Mutating a nanobody against a Treponema VapC toxin

The target was a VapC family toxin from a type II toxin-antitoxin system of Treponema.

Target sequence: MNIVLDASAAIEMALNMKHASLFKEICANADCIFAPDIYPSEITNVFWKYRNFSSLDTTICEKGIEYCIELIDDFIHTKLLCNKAYKESIKYRHPVYDMFYLIVAQKYNAKLLTRDKKLAKISAEMNIEVISY

Starting nanobody, numbered sequentially along the chain: QVQLQESGGGLVQAGGSLRLSCTYSGQTSLIFSMGWFRQAPGKERETVATIDILRGSTQYADAVKGRFTISRDNAKDTVYLEMNSLKPEDTAVYYCASGYGRYLSPSTANWGQGTQVTVSS

Predicted complex (target, then binder):
């Protein structure tokens, strides 16, 4: 089973949040875990917010960033996906950044792992299997 | 901070077996990989075996492949090294290490205190 992992699910795992064990079980049994190459930037920004607005220790943030990046087996280069992401974002009326995750899921016949309810809804509309909590 | 506690070292005759254990505690949620390294007198510390805590993927040094097995028990926060068919050249201090990525870098790893393994002929 191939997986696309988004930032929200990765953060859940890194910080051992409420649903971390459920995501960890799915990732442990995955054949390959994919993400678009914008994922490292999104991860980094999330930990910047935790440090800046939730006073999370900066060393924990740095290690959390490394952990989340290392979860991914293969980063998919988004440079070649921009035209499709733009067209799909118009079609489904959804921001381009999230469409990269869905396009990668289609390309690799992968299930999307996410905590983002909005992304999960669009995934279902695109007939992409989604695992969300 | 991660704390590592090794156990199971000792003296054993060539051809014998030992099981090393490493229990980890503290800020462990971000540990990505664990491993065993060894250092013989006058030599640099070398990788023996590593394991991905989440997915269980393992890697072994060529010198121990087929004789040593690394495993984990995530319920006990413990990593094991089963050492079989031991040879005098396996004599070393064995160190447990933890890291935050797939590769355990000596410069960024957390290290245990080490446990002596001595294999006599």
């Amino acid at each position: 089973m191939n997986i696309v992992l988004d930032a929200s699910a990765a953060i859940e795992m890194a910080l051992n949040m409420k649903h971390a064990s459920l995501f960890k079980e799915i990732c442990a049994n995955a054949d390959c875990i994919f993400a678009p190459d914008i994922y490292p930037s999104e991860i980094t920004n999330v930990f910047w917010k935790y440090r800046n607005f939730s006073s999370l220790d900066t060393t924990i943030c740095e290690k959390g960033i490394e952990y989340c990046i290392e979860l991914i087996d293969d980063f998919i280069h988004t440079k070649l996906l921009c035209n499709k992401a733009y067209k799909e974002s118009i079609k489904y009326r959804h921001p381009v950044y999230d469409m990269f995750y869905l396009i990668v899921a289609q390309k690799y016949n992968a299930k999307l792992l996410t905590r983002d309810k909005k992304l999960a809804k669009i995934s279902a509309e695109m007939n992409i299997e989604v695992i969300s909590y | 901070q991660v704390q590592l506690q090794e156990s199971g070292g000792g003296l054993v005759q060539a051809g014998g077996s030992l099981r090393l254990s490493c229990t980890y505690s503290g800020q462990t949620s971000l540990i990505f990989s664990m491993g065993w390294f060894r250092q013989a007198p006058g030599k640099e510390r070398e990788t023996v075996a590593t394991i991905d805590i989440l997915r269980g993927s393992t890697q072994y040094a060529d010198a121990v492949k087929g004789r040593f097995t690394i495993s984990r028990d995530n319920a006990k926060d413990t990593v094991y090294l089963e050492m079989n068919s031991l040879k005098p050249e396996d004599t070393a201090v064995y160190y447990c290490a933890s890291g935050y990525g797939r590769y355990l870098s000596p410069s960024t790893a957390n290290w245990g205190q080490g446990t002596q393994v001595t294999v006599s002929s």

Every structure and every verdict on binding here came from computer prediction, not measurement.

1. The first mutant combined Y100N and N110E in CDR3. Tyr100 had rested against the toxin's Lys63 and hydrogen-bonded to it, while Asn110 had no steady contact. The pair was predicted to boost binding and became the baseline. Glu110 formed a salt bridge with Lys63, and Asn100 met the toxin's Lys63 and Glu66 while making a backbone hydrogen bond with Tyr67. The nanobody's Ser29 also bonded to the backbone of the toxin's Ala14. Charge pairing plausibly helped, though this mutant could not separate the two mutations.

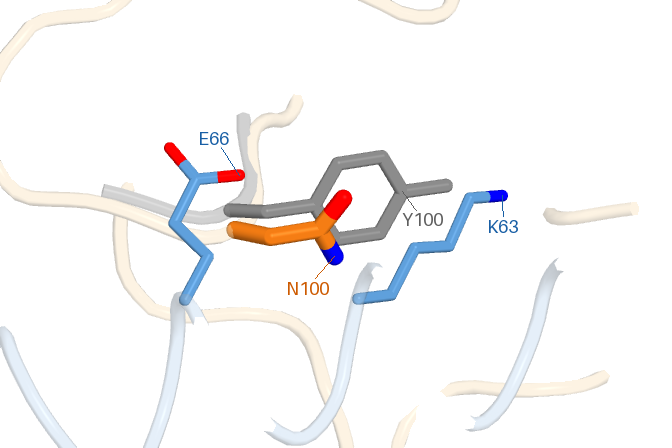
Y100N near Lys63 and Glu66, with the old side chain gray, the new one orange and the toxin's residues blue. Throughout, dashed lines are the polar contacts of just the one model drawn; some don't hold up in repeat predictions, and the text doesn't count them.

2. E110Q removed the charge from the glutamate that paired with the toxin's Lys63. This mutant ranked worse. Gln110 only grazed the lysine, and since glutamine is nearly the same shape as glutamate, the negative charge was probably what mattered.

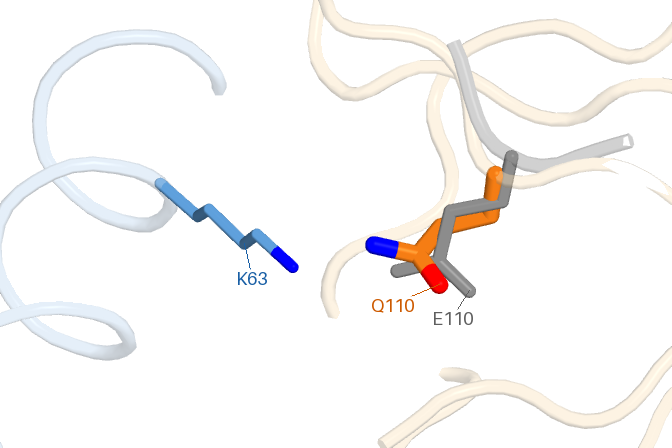
E110Q beside the toxin's Lys63.

3. Next came F32Y in CDR1 with R102Y in CDR3. Phe32 had lain against the toxin's Tyr67, Glu70 and Leu71. Arg102 had hydrogen-bonded to the backbone of Glu70 and Ile72 and formed a salt bridge with Asp73. The double mutant ranked far worse and could not be placed reliably on the toxin. Losing a positive charge at an acidic patch was a likely cause, but the added hydroxyl at position 32 may have contributed.

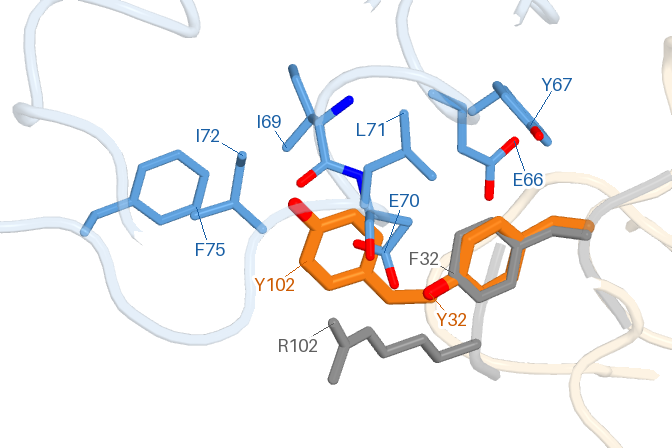
R102Y and F32Y overlaid on the baseline's pose, near toxin residues including Tyr67, Glu70, Leu71 and Ile72.

4. R55K exchanged one basic residue for another in CDR2. Arg55 had paired with the toxin's Asp73, touched Ile33 and hydrogen-bonded to the backbone of Ala30. The swap was predicted to diminish binding. Lys55 kept only the salt bridge, suggesting that charge was not enough. Arginine's broad guanidinium group can bond to several partners at once more readily than lysine's amine.

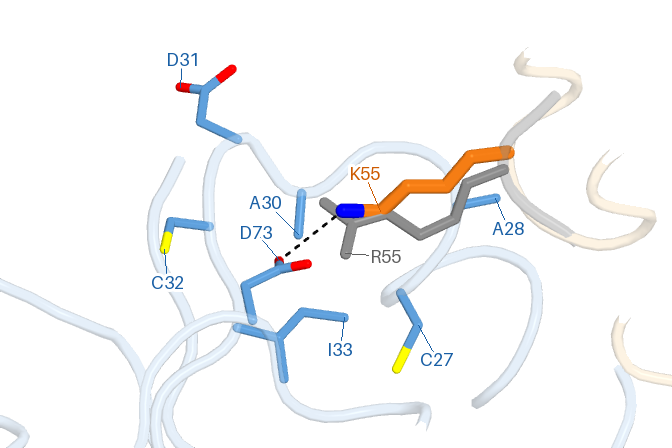
R55K among toxin residues including Ala30, Ile33 and Asp73.

5. N100F and G101L placed hydrophobic side chains next to each other in CDR3. Asn100 had contacted the toxin's Lys63, Glu66 and Tyr67, while Gly101 just brushed Glu66 and Glu70. Together they ranked far worse. Phe100 still met Lys63 and Glu66, and Leu101 leaned on both glutamates, but the backbone bond to Tyr67 disappeared. The nanobody's Arg102 also lost its packing against Glu70 and its bond to Ile72. Either mutation may have disturbed the loop on this charged surface.

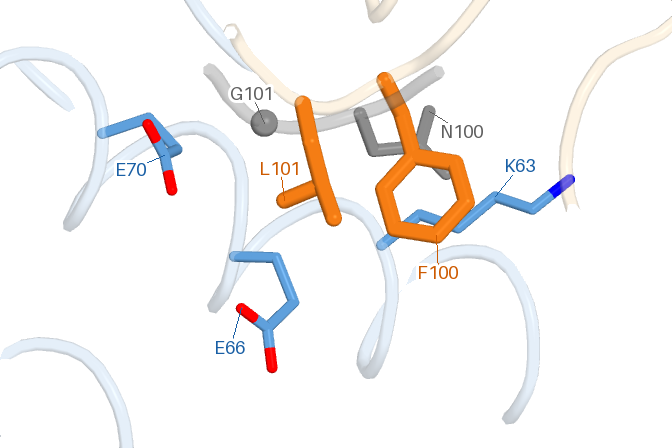
N100F and G101L with the toxin's Lys63, Glu66 and Glu70.

6. L30V shortened a CDR1 leucine that nestled among the toxin's Ala14, Lys63, Gly64 and Tyr67. Predicted binding diminished sharply, and no dependable pose emerged. The small alanine and glycine likely leave a hollow that leucine can fill and the shorter, beta-branched valine cannot.

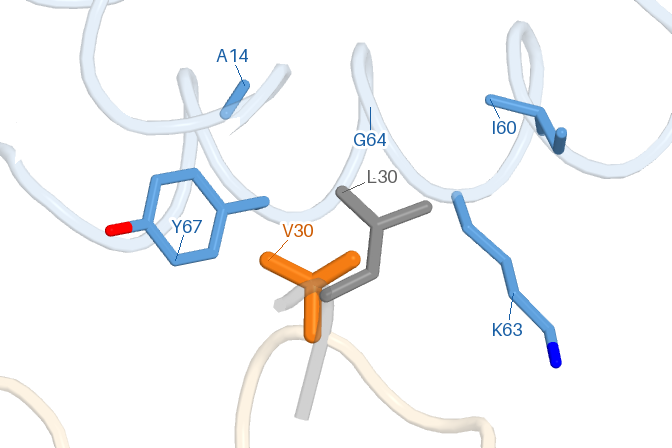
L30V near the toxin's Ala14, Ile60, Lys63, Gly64 and Tyr67.

7. F32L replaced the ring lying on the toxin's Tyr67, Glu70 and Leu71 with an aliphatic side chain. The result ranked worse than the baseline. Leu32 reached Tyr67 and Glu70 but not Leu71. Elsewhere, the nanobody's Leu54 left the toxin's Ala28, and Arg102 loosened its hold on Glu70 and Ile72. The shorter side chain may have supported the neighboring loops less well.

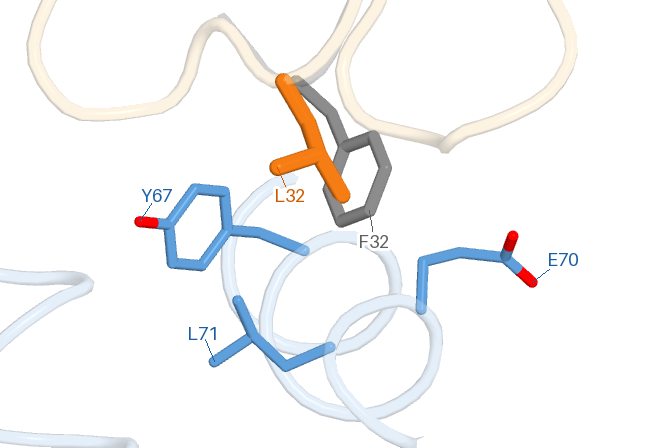
F32L against the toxin's Tyr67, Glu70 and Leu71.

8. With N100R, a long, positive side chain replaced the asparagine beside the toxin's Lys63 and Glu66. It was predicted to diminish binding greatly, and the docking position became uncertain. Arginine could in principle have paired with Glu66, but crowding or repulsion from Lys63 may have outweighed that.

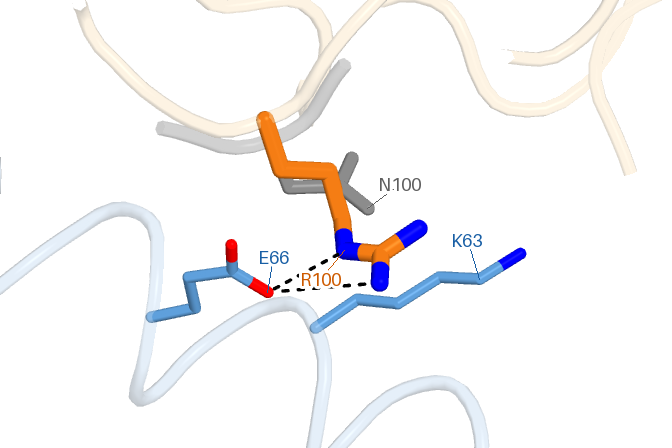
N100R beside the toxin's Lys63 and Glu66.

9. G101H added an imidazole ring where glycine had only skimmed the toxin's Glu66 and Glu70. This mutant ranked far worse. Yet His101 sat against Glu66 and hydrogen-bonded to it, and the nanobody's Asn100 bonded to the same glutamate. Those gains did not explain the result; perhaps the loop needed a backbone shape that comes most easily to glycine.

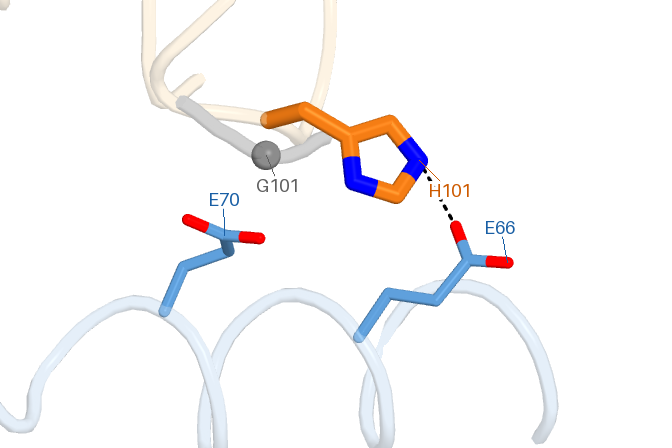
G101H with the toxin's Glu66 and Glu70.

10. F32W enlarged the aromatic ring facing the toxin's Tyr67, Glu70 and Leu71. A large drop in predicted binding followed, with no trustworthy placement of the nanobody. Tryptophan's rigid double ring may have been too wide for the space against this helix.

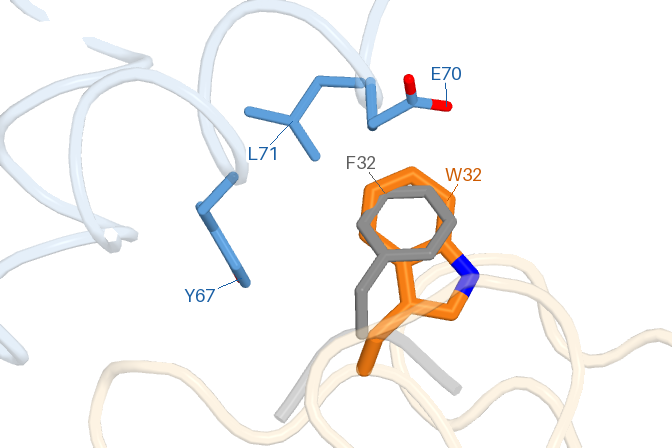
F32W facing the toxin's Tyr67, Glu70 and Leu71.

11. G101F put a phenyl ring on the glycine at the fringe of the toxin's Glu66 and Glu70. It ranked worse. Phe101 hardly reached Glu70, and the contacts around it shifted. The nanobody's Asn100, Arg102 and Tyr103 gained packing against the toxin's Glu70, Asp73 and Ile69, respectively, while Ser29 lost its bond to Ala14, Leu30 left Tyr67 and Asn100 left Lys63. Phenylalanine cost less than the smaller histidine, so the trouble seemed to lie more in giving up glycine than in size alone.

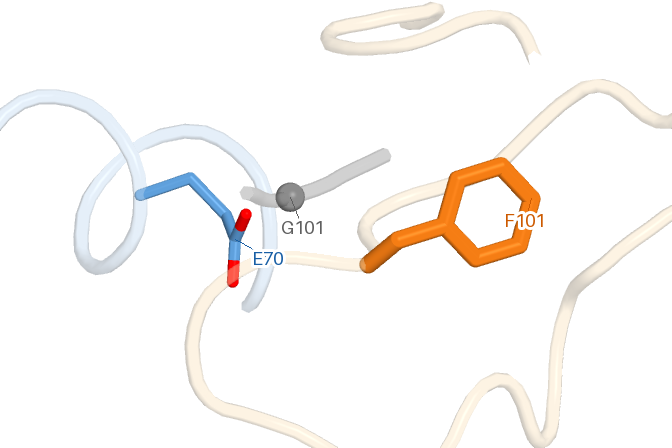
G101F near the toxin's Glu70, with the baseline overlaid on the mutant's pose.

12. F32R traded the ring on the toxin's Tyr67, Glu70 and Leu71 for a flexible, charged side chain. The mutation was predicted to boost binding and joined the baseline. Arg32 stayed against Tyr67 and hydrogen-bonded to the backbone of Glu70, without the Leu71 contact. The nanobody's Ser29 gained a backbone hydrogen bond with the toxin's Lys24, and Arg102 settled against Asp73, although Arg55 left Ile33. Arginine probably suited the site by offering both a slender stalk for packing and a hydrogen bond donor at its tip, a combination that phenylalanine, leucine and tryptophan lacked.

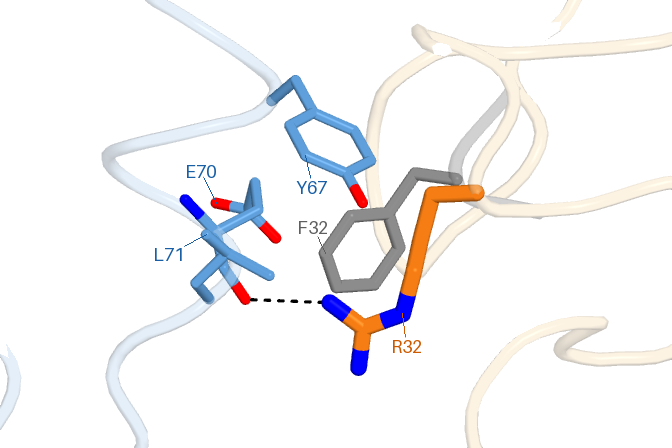
F32R with the toxin's Tyr67, Glu70 and Leu71.

13. I31Y changed a CDR1 residue that had only glancing contact with the toxin's Tyr67. The mutant ranked far below the baseline. Tyr31 made no more of that contact, and the nanobody's Ser29 lost its interactions with the toxin's Ala14, Asn16 and Lys24. Arg55 did gain a bond to the backbone of the toxin's Cys27. The damage was likely indirect, with isoleucine having helped to hold CDR1 in shape.

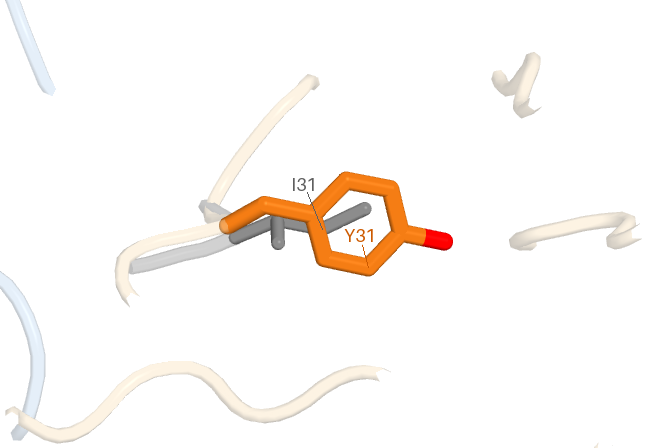
I31Y, with no toxin residue close enough to be drawn.

14. L54E introduced an acid in CDR2, where leucine had rested on the toxin's Lys24 and Ala28. It was predicted to diminish binding severely and left the pose unresolved. Despite the nearby lysine, this spot apparently favored a nonpolar partner. Lysine's stalk and alanine's methyl group are both hydrophobic, and covering a carboxylate against them would be costly.

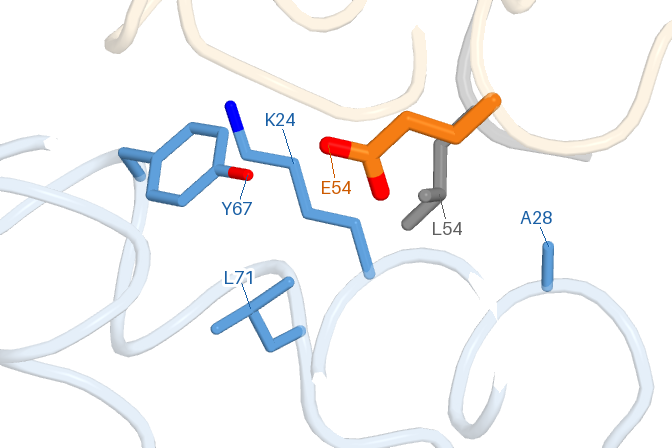
L54E overlaid on the baseline's pose, near the toxin's Lys24, Ala28, Tyr67 and Leu71.

15. R55W was paired with G101L. Arg55 had bonded to the backbone of the toxin's Ala30 and formed a salt bridge with Asp73, while Gly101 lightly touched Glu66 and Glu70. The combination ranked far worse, with no convincing arrangement of the complex. Tryptophan could not supply the salt bridge, and every replacement of Gly101 had fared poorly, so either mutation could have been responsible.

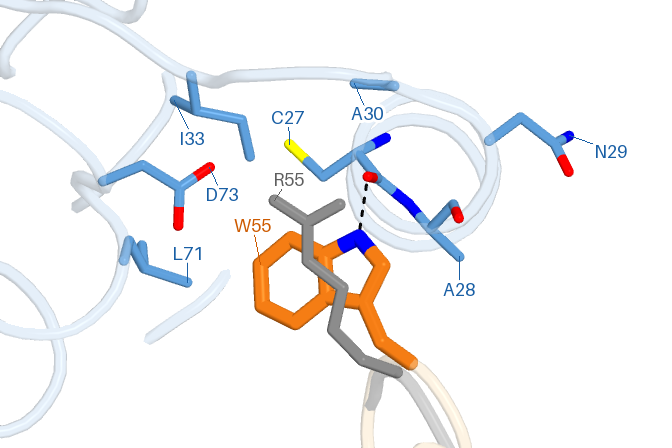
R55W among toxin residues including Ala28, Ala30, Ile33 and Asp73.

16. I53M altered a CDR2 residue with no steady contact to the toxin. This mutant ranked better and became the baseline. Met53 made no steady contact either, but the nanobody's Arg55 gained a hydrogen bond to the backbone of the toxin's Cys27. Methionine may have subtly repositioned the loop. That same bond had appeared in the much poorer I31Y mutant, so it was no guarantee of improvement.

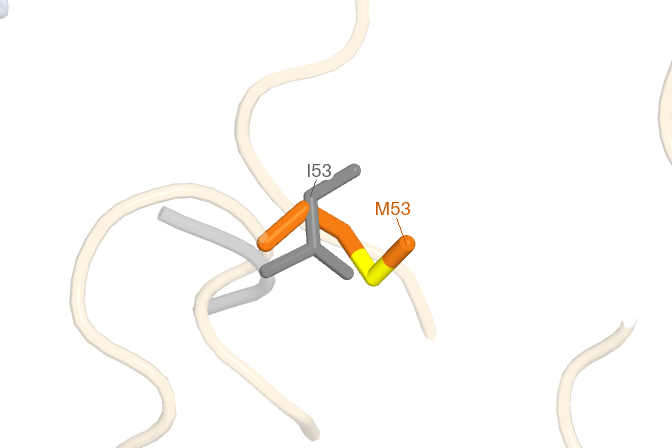
I53M, with no toxin residue near enough to appear.

That mutant was the best overall, carrying F32R, I53M, Y100N and N110E. It ranked far better than the starting nanobody, and its interface was predicted with confidence.

Final sequence: QVQLQESGGGLVQAGGSLRLSCTYSGQTSLIRSMGWFRQAPGKERETVATIDMLRGSTQYADAVKGRFTISRDNAKDTVYLEMNSLKPEDTAVYYCASGNGRYLSPSTAEWGQGTQVTVSS

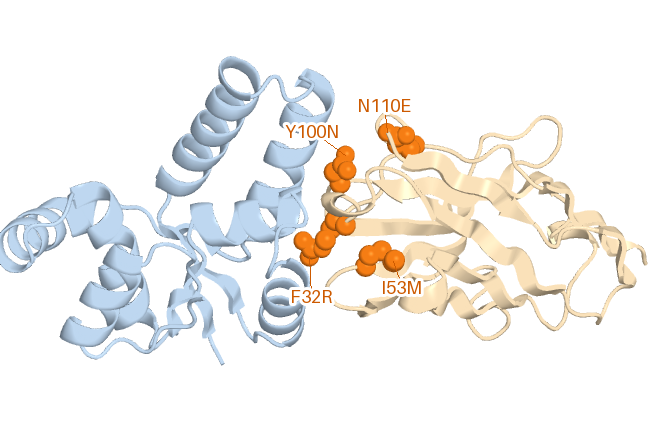
The final complex, with the toxin pale blue, the nanobody pale orange and the side chains that differ from the start as orange spheres.

Against this toxin, the predictions favored nonpolar anchors combined with well-placed charges. The nanobody's Leu30 filled the site among the toxin's Ala14, Lys63, Gly64 and Tyr67, and Leu54 covered Lys24 and Ala28. Arginines at nanobody positions 32, 55 and 102 bonded to the toxin's backbone, with Arg55 also pairing with Asp73 and Arg102 with both Glu70 and Asp73. The toxin's Lys63 was best met by an acid at position 110, alongside a compact, polar Asn100.

The supporting positions mattered too, with the predictions preferring Ile31, Met53 and Gly101 in the nanobody, and Ser29 bonding to the toxin's Ala14 and Lys24. They argued against a shorter side chain at position 30, tyrosine at 31, leucine or tryptophan at 32, an acid at 54, lysine at 55, arginine at 100, bulk at 101 and a neutral amide at 110.